Biochemist: This site on the bacterial ribonuclease P protein component mixes charged lysines with greasy phenylalanines and exposed backbone. How does a nanobody satisfy all three?

The target is: MVPAQNRLKGAKEIKLLFEKGRGAFGILCGIKYRKNNLKISRFAFVVGLKVSKSAVKRNTAKRRLREAVRKHIKETKPGLDVAIIAKQAIIEAKFDQIEKDVVGLFKKIGLL

The starting nanobody is: EVQLVESGGGLVQAGGSLRLFCAASGFIFSNLNFAWLRQAPGKRREWVALIDWDGSTYYADSVKDRFTISRDNAKNTVSLQMNSLKPEDTAIYFCARLFLESPDLWGQGTQVTVSS

Predicted structure:
Amino acid sequence: MVPAQNRLKGAKEIKLLFEKGRGAFGILCGIKYRKNNLKISRFAFVVGLKVSKSAVKRNTAKRRLREAVRKHIKETKPGLDVAIIAKQAIIEAKFDQIEKDVVGLFKKIGLL
Amino acid sequence: EVQLVESGGGLVQAGGSLRLFCAASGFIFSNLNFAWLRQAPGKRREWVALIDWDGSTYYADSVKDRFTISRDNAKNTVSLQMNSLKPEDTAIYFCARLFLESPDLWGQGTQVTVSS
Repeated sequence: MVPAQNRLKGAKEIKLLFEKGRGAFGILCGIKYRKNNLKISRFAFVVGLKVSKSAVKRNTAKRRLREAVRKHIKETKPGLDVAIIAKQAIIEAKFDQIEKDVVGLFKKIGLL
Repeated sequence: EVQLVESGGGLVQAGGSLRLFCAASGFIFSNLNFAWLRQAPGKRREWVALIDWDGSTYYADSVKDRFTISRDNAKNTVSLQMNSLKPEDTAIYFCARLFLESPDLWGQGTQVTVSS
């Protein structure tokens, strides 16, 4: 699990990421991000119906994205709110591929 | 003045073509997903086509291979090319901005009428 302090909550704050944040694309997921005024970074995970109609598969993808972030959370720089958005390709991907995509995106935006 | 403004609707004969345009303003266009939906008289509003911020497209079965959604991030526009039009395509067409797969901003709509 991602630590509670690192969880991005609130529909309004997540909507601001989509309306006013910056974006970056990987192969298996994309991210939207925005500076916050906190000493930590916060993360939200988005897996929509277009990724899979199966709730089981969507929940699995969401869990695997959370784990990829959890493994690297202590190395992340503070001060960003980040939404990680699954692409359809994530459903058939291996965890190592998901982790590589997440880490690559985090390096691209200066979070790692 | 966050808004979406549709244009390009009109009257066309069956088998003809039309191109709809949706001009967006007041937000970062390239960050967001967009859809075209339509509503025929007496029917529920139904989705037609969707385009993601990464350029991926999705279509309702009824319009697949006849309609093409596209976006121009430089001009802040979404377009719907409609070919091989049928009378059943007659509807008010709406452009929508999507948040988490749900419309959160709508245009006023543009009428498309396909005569037999």

Structural biologist: The structures and outcomes here are all computed, with no laboratory measurement behind them. Numbering runs sequentially along each chain, without an antibody scheme. Each step is compared with the current lead, the best design so far.

Biochemist: Binder Glu101 rests against target Gly48 and Leu49 and hydrogen-bonds to the backbone of Leu49 and Lys50. Is binding preserved, improved or reduced by Glu101 to Gln?

Structural biologist: Reduced, in the prediction. No reliable pose emerges. Glutamine has nearly the same shape, so the missing negative charge is the likely cause.

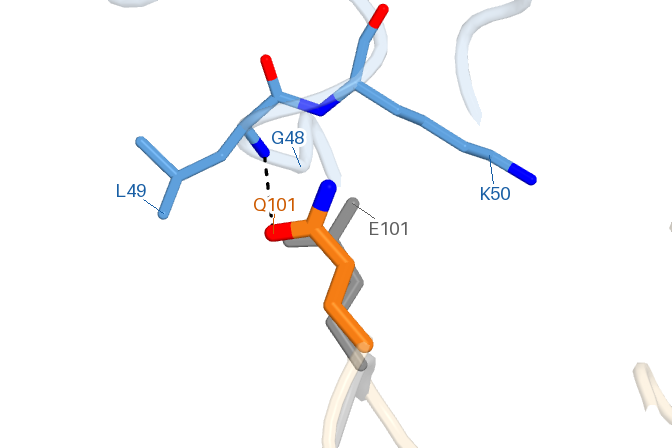
Binder Glu101 to Gln beside target Gly48, Leu49 and Lys50, with the old side chain gray, the new one orange and target residues blue. Throughout, dashed lines are the polar contacts of just the one model drawn; the text counts only contacts that most of the models share.

Biochemist: How would Glu101 to Ser, at that same backbone contact, change the interaction?

Structural biologist: It is predicted to weaken it. The binder's placement is uncertain, but serine lacks both charge and reach.

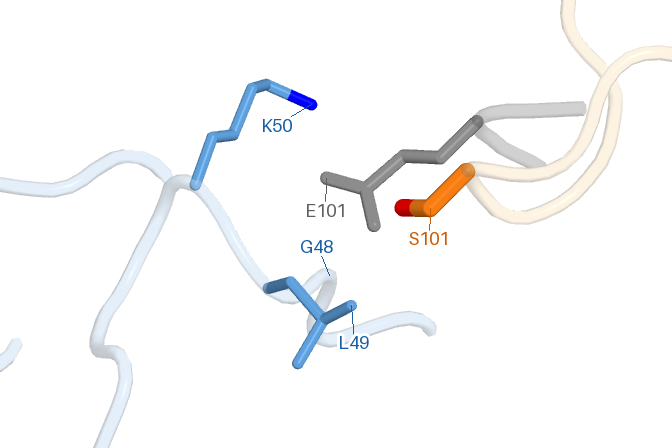
Binder Glu101 to Ser beside target Gly48, Leu49 and Lys50.

Biochemist: Binder Asp52 forms a salt bridge with target Lys50, and binder Phe99 lies against target Ile14, Lys15 and Phe18. Would skipping Asp52 to Pro with Phe99 to Arg mean missing a better binder?

Structural biologist: No, predicted binding declines, with no dependable pose. Losing an acid or bringing a positive charge near target Lys15 could each hurt, and this step cannot separate them.

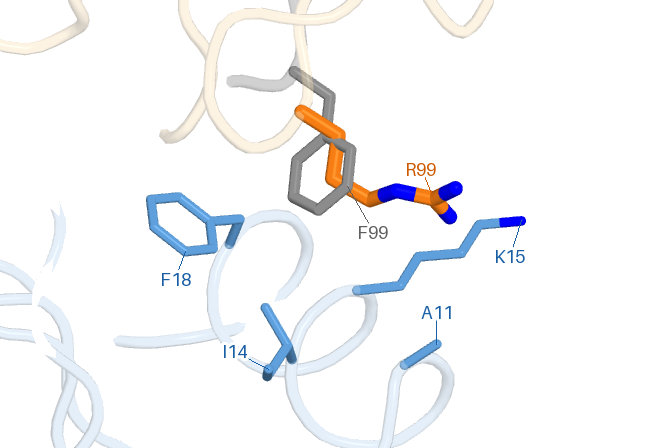
Binder Phe99 to Arg beside target Ile14, Lys15 and Phe18.

Biochemist: Binder Asn31 hydrogen-bonds to the backbone of target Gly21, and its own backbone bonds to target Lys32. Does Asn31 to His leave binding intact?

Structural biologist: No, it impairs modelled binding. There is no trustworthy pose to inspect, but the ring may not fit where the small amide meets the backbone.

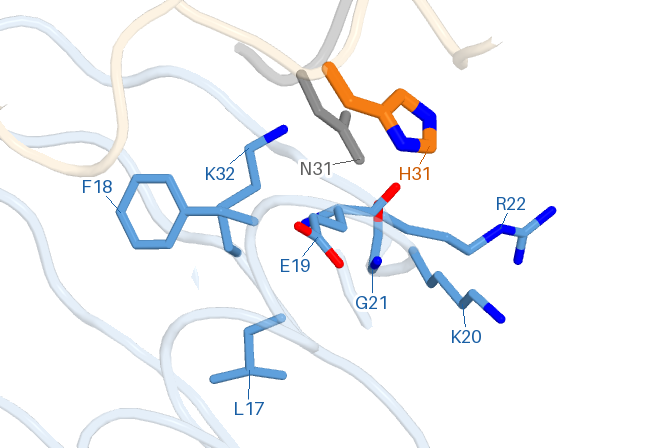
Binder Asn31 to His beside target Leu17 through Arg22 and Lys32.

Biochemist: Binder Asp54 touches target Phe25 and pairs with target Lys87. Does Asp54 to Asn loosen the hold?

Structural biologist: Yes, the expected hold is reduced, and the pose is unresolved. With size conserved, that suggests the salt bridge matters.

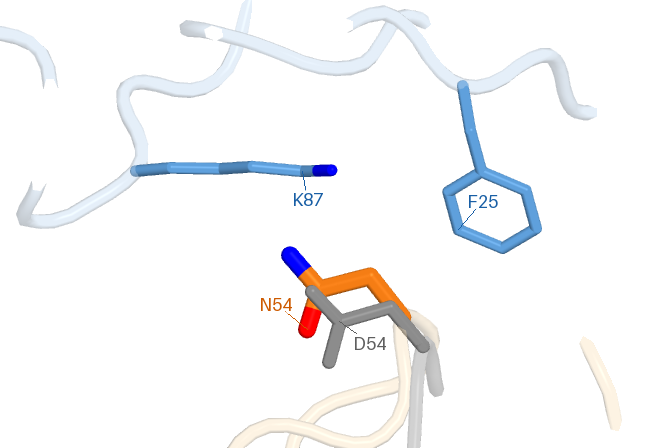
Binder Asp54 to Asn beside target Phe25 and Lys87.

Biochemist: Binder Leu32 sits against target Phe18. How does binding shift, if at all, with Leu32 to Phe?

Structural biologist: The prediction shifts upward, and this becomes the current lead. The ring contacts target Phe18 and Glu19, probably covering that helix more fully. Binder Asn31 gains a hydrogen bond to the Phe18 backbone, while binder Leu100 loses touch with Phe18.

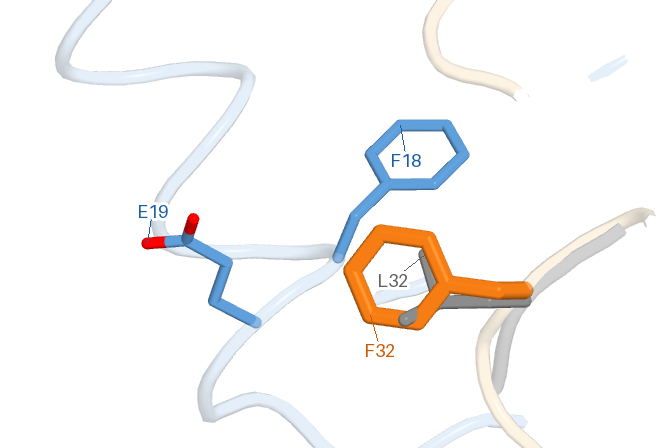
Binder Leu32 to Phe beside target Phe18 and Glu19.

Biochemist: In this lead, binder Glu101 keeps its contacts and also forms a salt bridge with target Lys50. Is binding preserved, improved or reduced by Glu101 to Lys?

Structural biologist: Greatly reduced, as computed. No convincing pose remains, and the reversed charge probably repels Lys50.

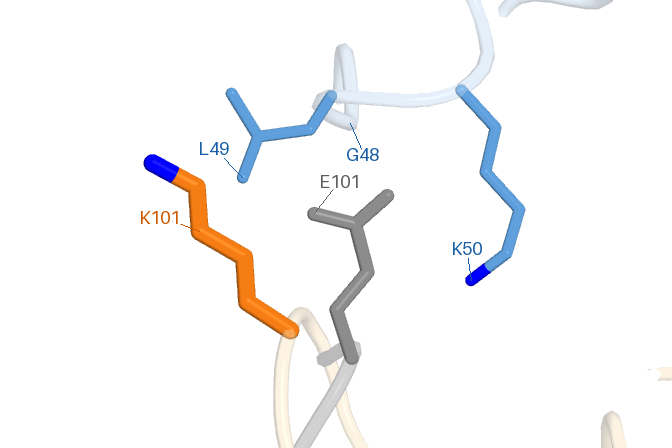
Binder Glu101 to Lys beside target Gly48, Leu49 and Lys50.

Biochemist: Binder Phe99 still lies against target Ile14, Lys15 and Phe18. How would Phe99 to Tyr change the interaction?

Structural biologist: It is predicted to strengthen it, and the mutation is carried forward. Tyrosine gives up Ile14 but stays against Lys15 and Phe18, adding a hydrogen bond to the Lys15 backbone. The hydroxyl plausibly anchors the ring.

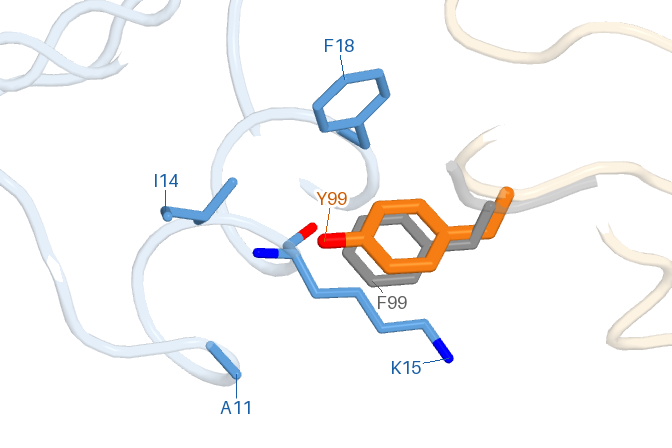
Binder Phe99 to Tyr beside target Ile14, Lys15 and Phe18.

Biochemist: Binder Ile28 leans on target Lys20, while binder Asp54 contacts target Phe25 and pairs with Lys87. Would skipping Ile28 to Thr with Asp54 to Glu mean missing a better binder?

Structural biologist: Yes, predicted binding improves, and both join the current lead. Thr28 hydrogen-bonds to the backbone of target Glu19 through its side chain and its own backbone. Glu54 retains Phe25 and the salt bridge. Elsewhere, binder Trp53 gains target Ala24, while binder Asp52 and Tyr58 stop pressing against target Lys50. The new hydrogen bonds may help, but neither mutation can be credited alone.

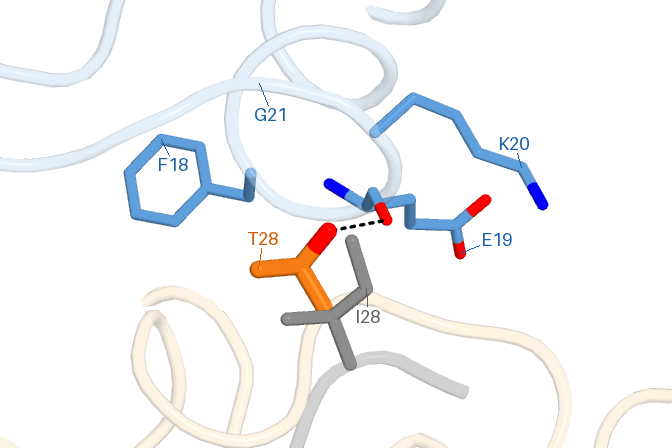
Binder Ile28 to Thr beside target Phe18 through Gly21.

Biochemist: Binder Thr57 has no lasting target contact, while Glu101 lies along target Gly48 to Lys50 with its backbone bonds. Does Thr57 to Ile with Glu101 to Asp leave binding intact?

Structural biologist: Yes, essentially untouched in the prediction, so the current lead stays. Ile57 makes no steady contact either, and Asp101 touches only Lys50. The mutations could both be neutral, or could cancel.

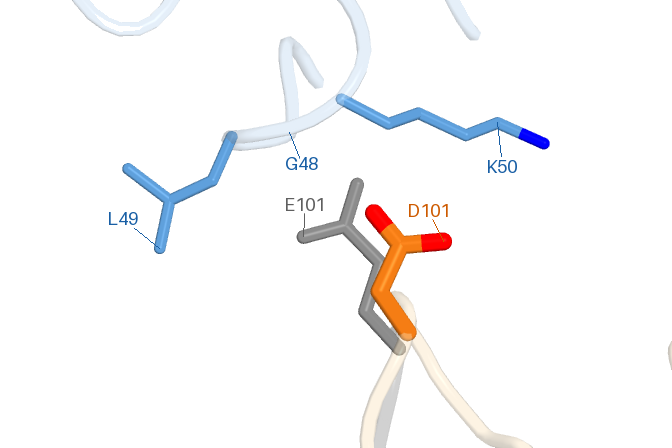
Binder Glu101 to Asp beside target Gly48, Leu49 and Lys50.

Biochemist: Starting from those same contacts, does Glu101 to Asp alone loosen the hold?

Structural biologist: No, the modelled hold is about the same, and the lead keeps Glu101. Aspartate again touches target Lys50 without the backbone bonds. Taken with glutamine, serine and lysine, this suggests that negative charge matters more here than those bonds.

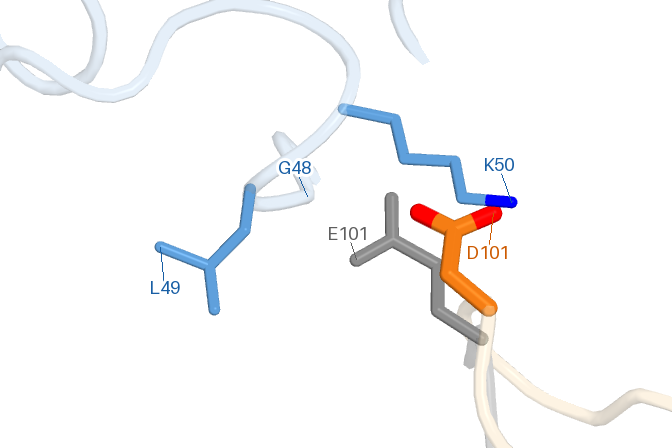
Binder Glu101 to Asp beside target Gly48, Leu49 and Lys50.

Biochemist: Binder Tyr58, in CDR2, no longer contacts the target consistently. How does binding shift, if at all, with Tyr58 to Met?

Structural biologist: The prediction hardly shifts, and Tyr58 stays. Methionine also finds no steady partner, so this position probably contributes little.

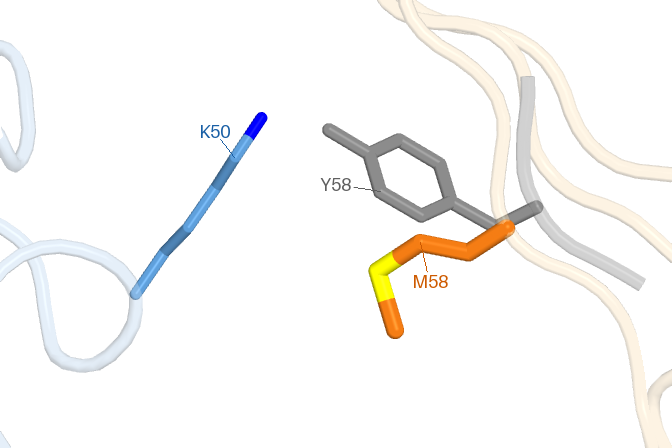
Binder Tyr58 to Met, shown with target Lys50.

Biochemist: Binder Trp53 spreads over target Gly23, Ala24, Phe25, Gly30 and Lys32. Is binding preserved, improved or reduced by Trp53 to Phe?

Structural biologist: Sharply reduced, by prediction. Phenylalanine reaches only Phe25, and binder Asn31 loses its backbone bond to target Lys32. The small residues of these strands likely leave a surface that needs the broader indole ring.

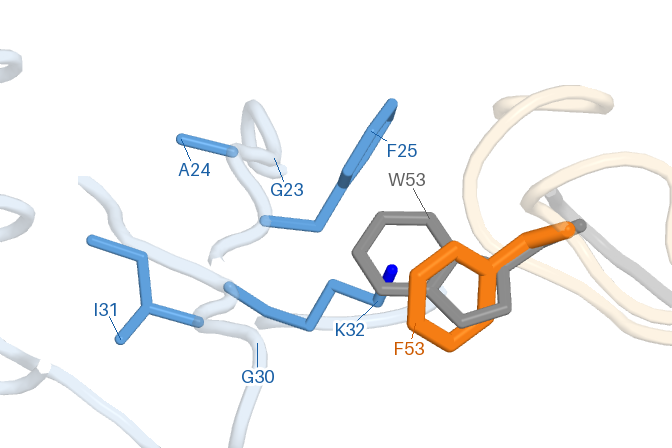
Binder Trp53 to Phe beside target Gly23 through Phe25 and Gly30 through Lys32.

Biochemist: Binder Phe32 covers target Phe18 and Glu19. How would Phe32 to Trp change the interaction?

Structural biologist: It is expected to weaken it. Tryptophan touches the same residues, and binder Trp53 even gains contacts, but binder Thr28 loses its hydrogen bonds to target Glu19. The extra bulk may displace CDR1.

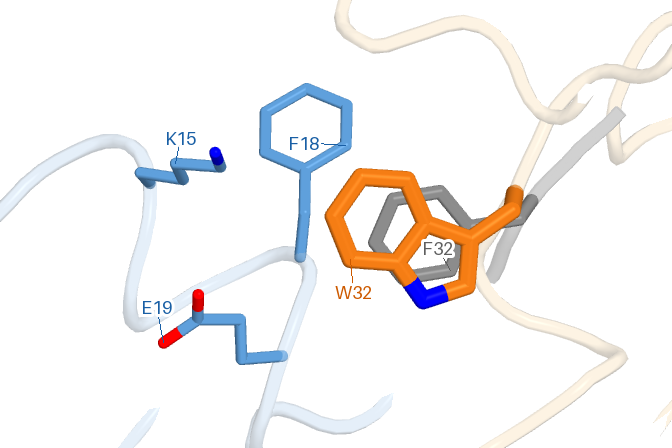
Binder Phe32 to Trp beside target Lys15, Phe18 and Glu19.

Biochemist: Binder Glu54 meets target Phe25 and pairs with Lys87. Would skipping Glu54 to Leu mean missing a better binder?

Structural biologist: No, computed binding falls steeply. Leucine touches both residues but cannot form the salt bridge, and binder Trp53 loses target Gly23 and Ala24. As with asparagine, the missing charge is the likely problem.

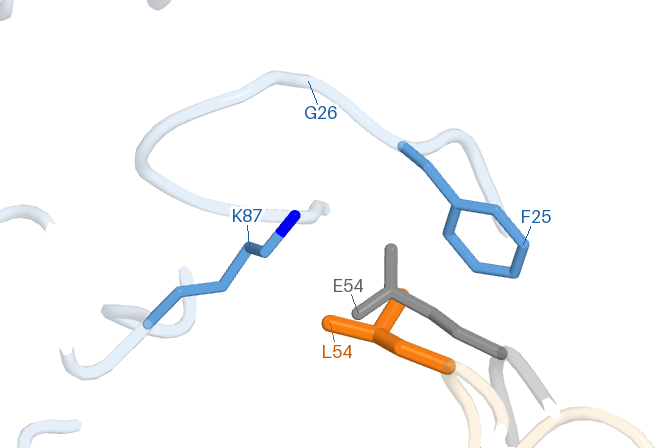
Binder Glu54 to Leu beside target Phe25, Gly26 and Lys87.

Biochemist: Binder Phe27 only grazes target Glu19. Does Phe27 to Asn leave binding intact?

Structural biologist: No, it severely impairs predicted binding. Asparagine grazes Glu19 too, and binder Thr28 trades its backbone-to-backbone bond for contact with target Glu19 and Lys20. Those changes hardly explain so large a loss. Perhaps the ring supports the shape of CDR1.

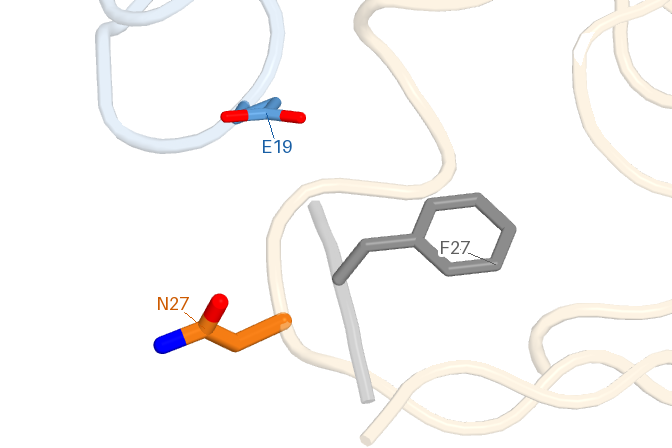
Binder Phe27 to Asn near target Glu19, with the old binder laid onto the new pose.

Biochemist: Which design comes out best overall?

Structural biologist: The one carrying Ile28 to Thr, Leu32 to Phe, Asp54 to Glu and Phe99 to Tyr. It is predicted to bind far better than the start, with a confidently modelled interface.

Its sequence is: EVQLVESGGGLVQAGGSLRLFCAASGFTFSNFNFAWLRQAPGKRREWVALIDWEGSTYYADSVKDRFTISRDNAKNTVSLQMNSLKPEDTAIYFCARLYLESPDLWGQGTQVTVSS

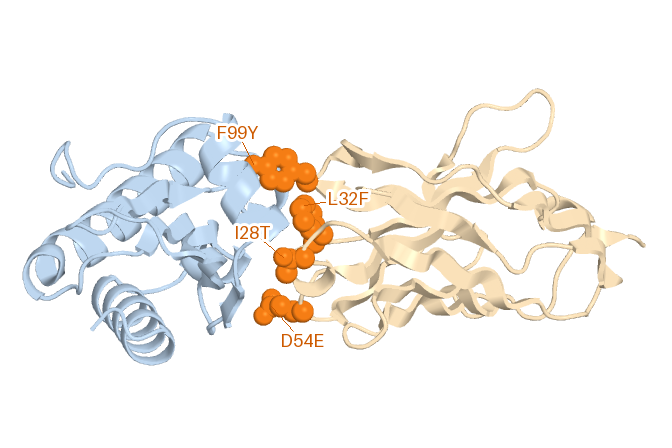
The final complex, with the target pale blue, the binder pale orange and side chains that differ from the start as orange spheres.

Biochemist: What does this target want from a binder?

Structural biologist: The predictions favor well-fitted aromatic rings flanked by acids. On the binder, that means tryptophan at 53 across the target's strands, phenylalanine at 32 against target Phe18, and tyrosine at 99 bonding to the backbone of target Lys15. Positions 54 and 101 favor aspartate or glutamate, facing target Lys87 and Lys50 respectively. Small polar side chains at 31 and 28 engage the target's backbone, though threonine at 28 is supported only as part of a pair.

The predictions argue against neutralizing either acid, reversing the charge at 101, shrinking Trp53, or placing histidine at 31 or tryptophan at 32. They also favor keeping binder Phe27, however little of the target it touches.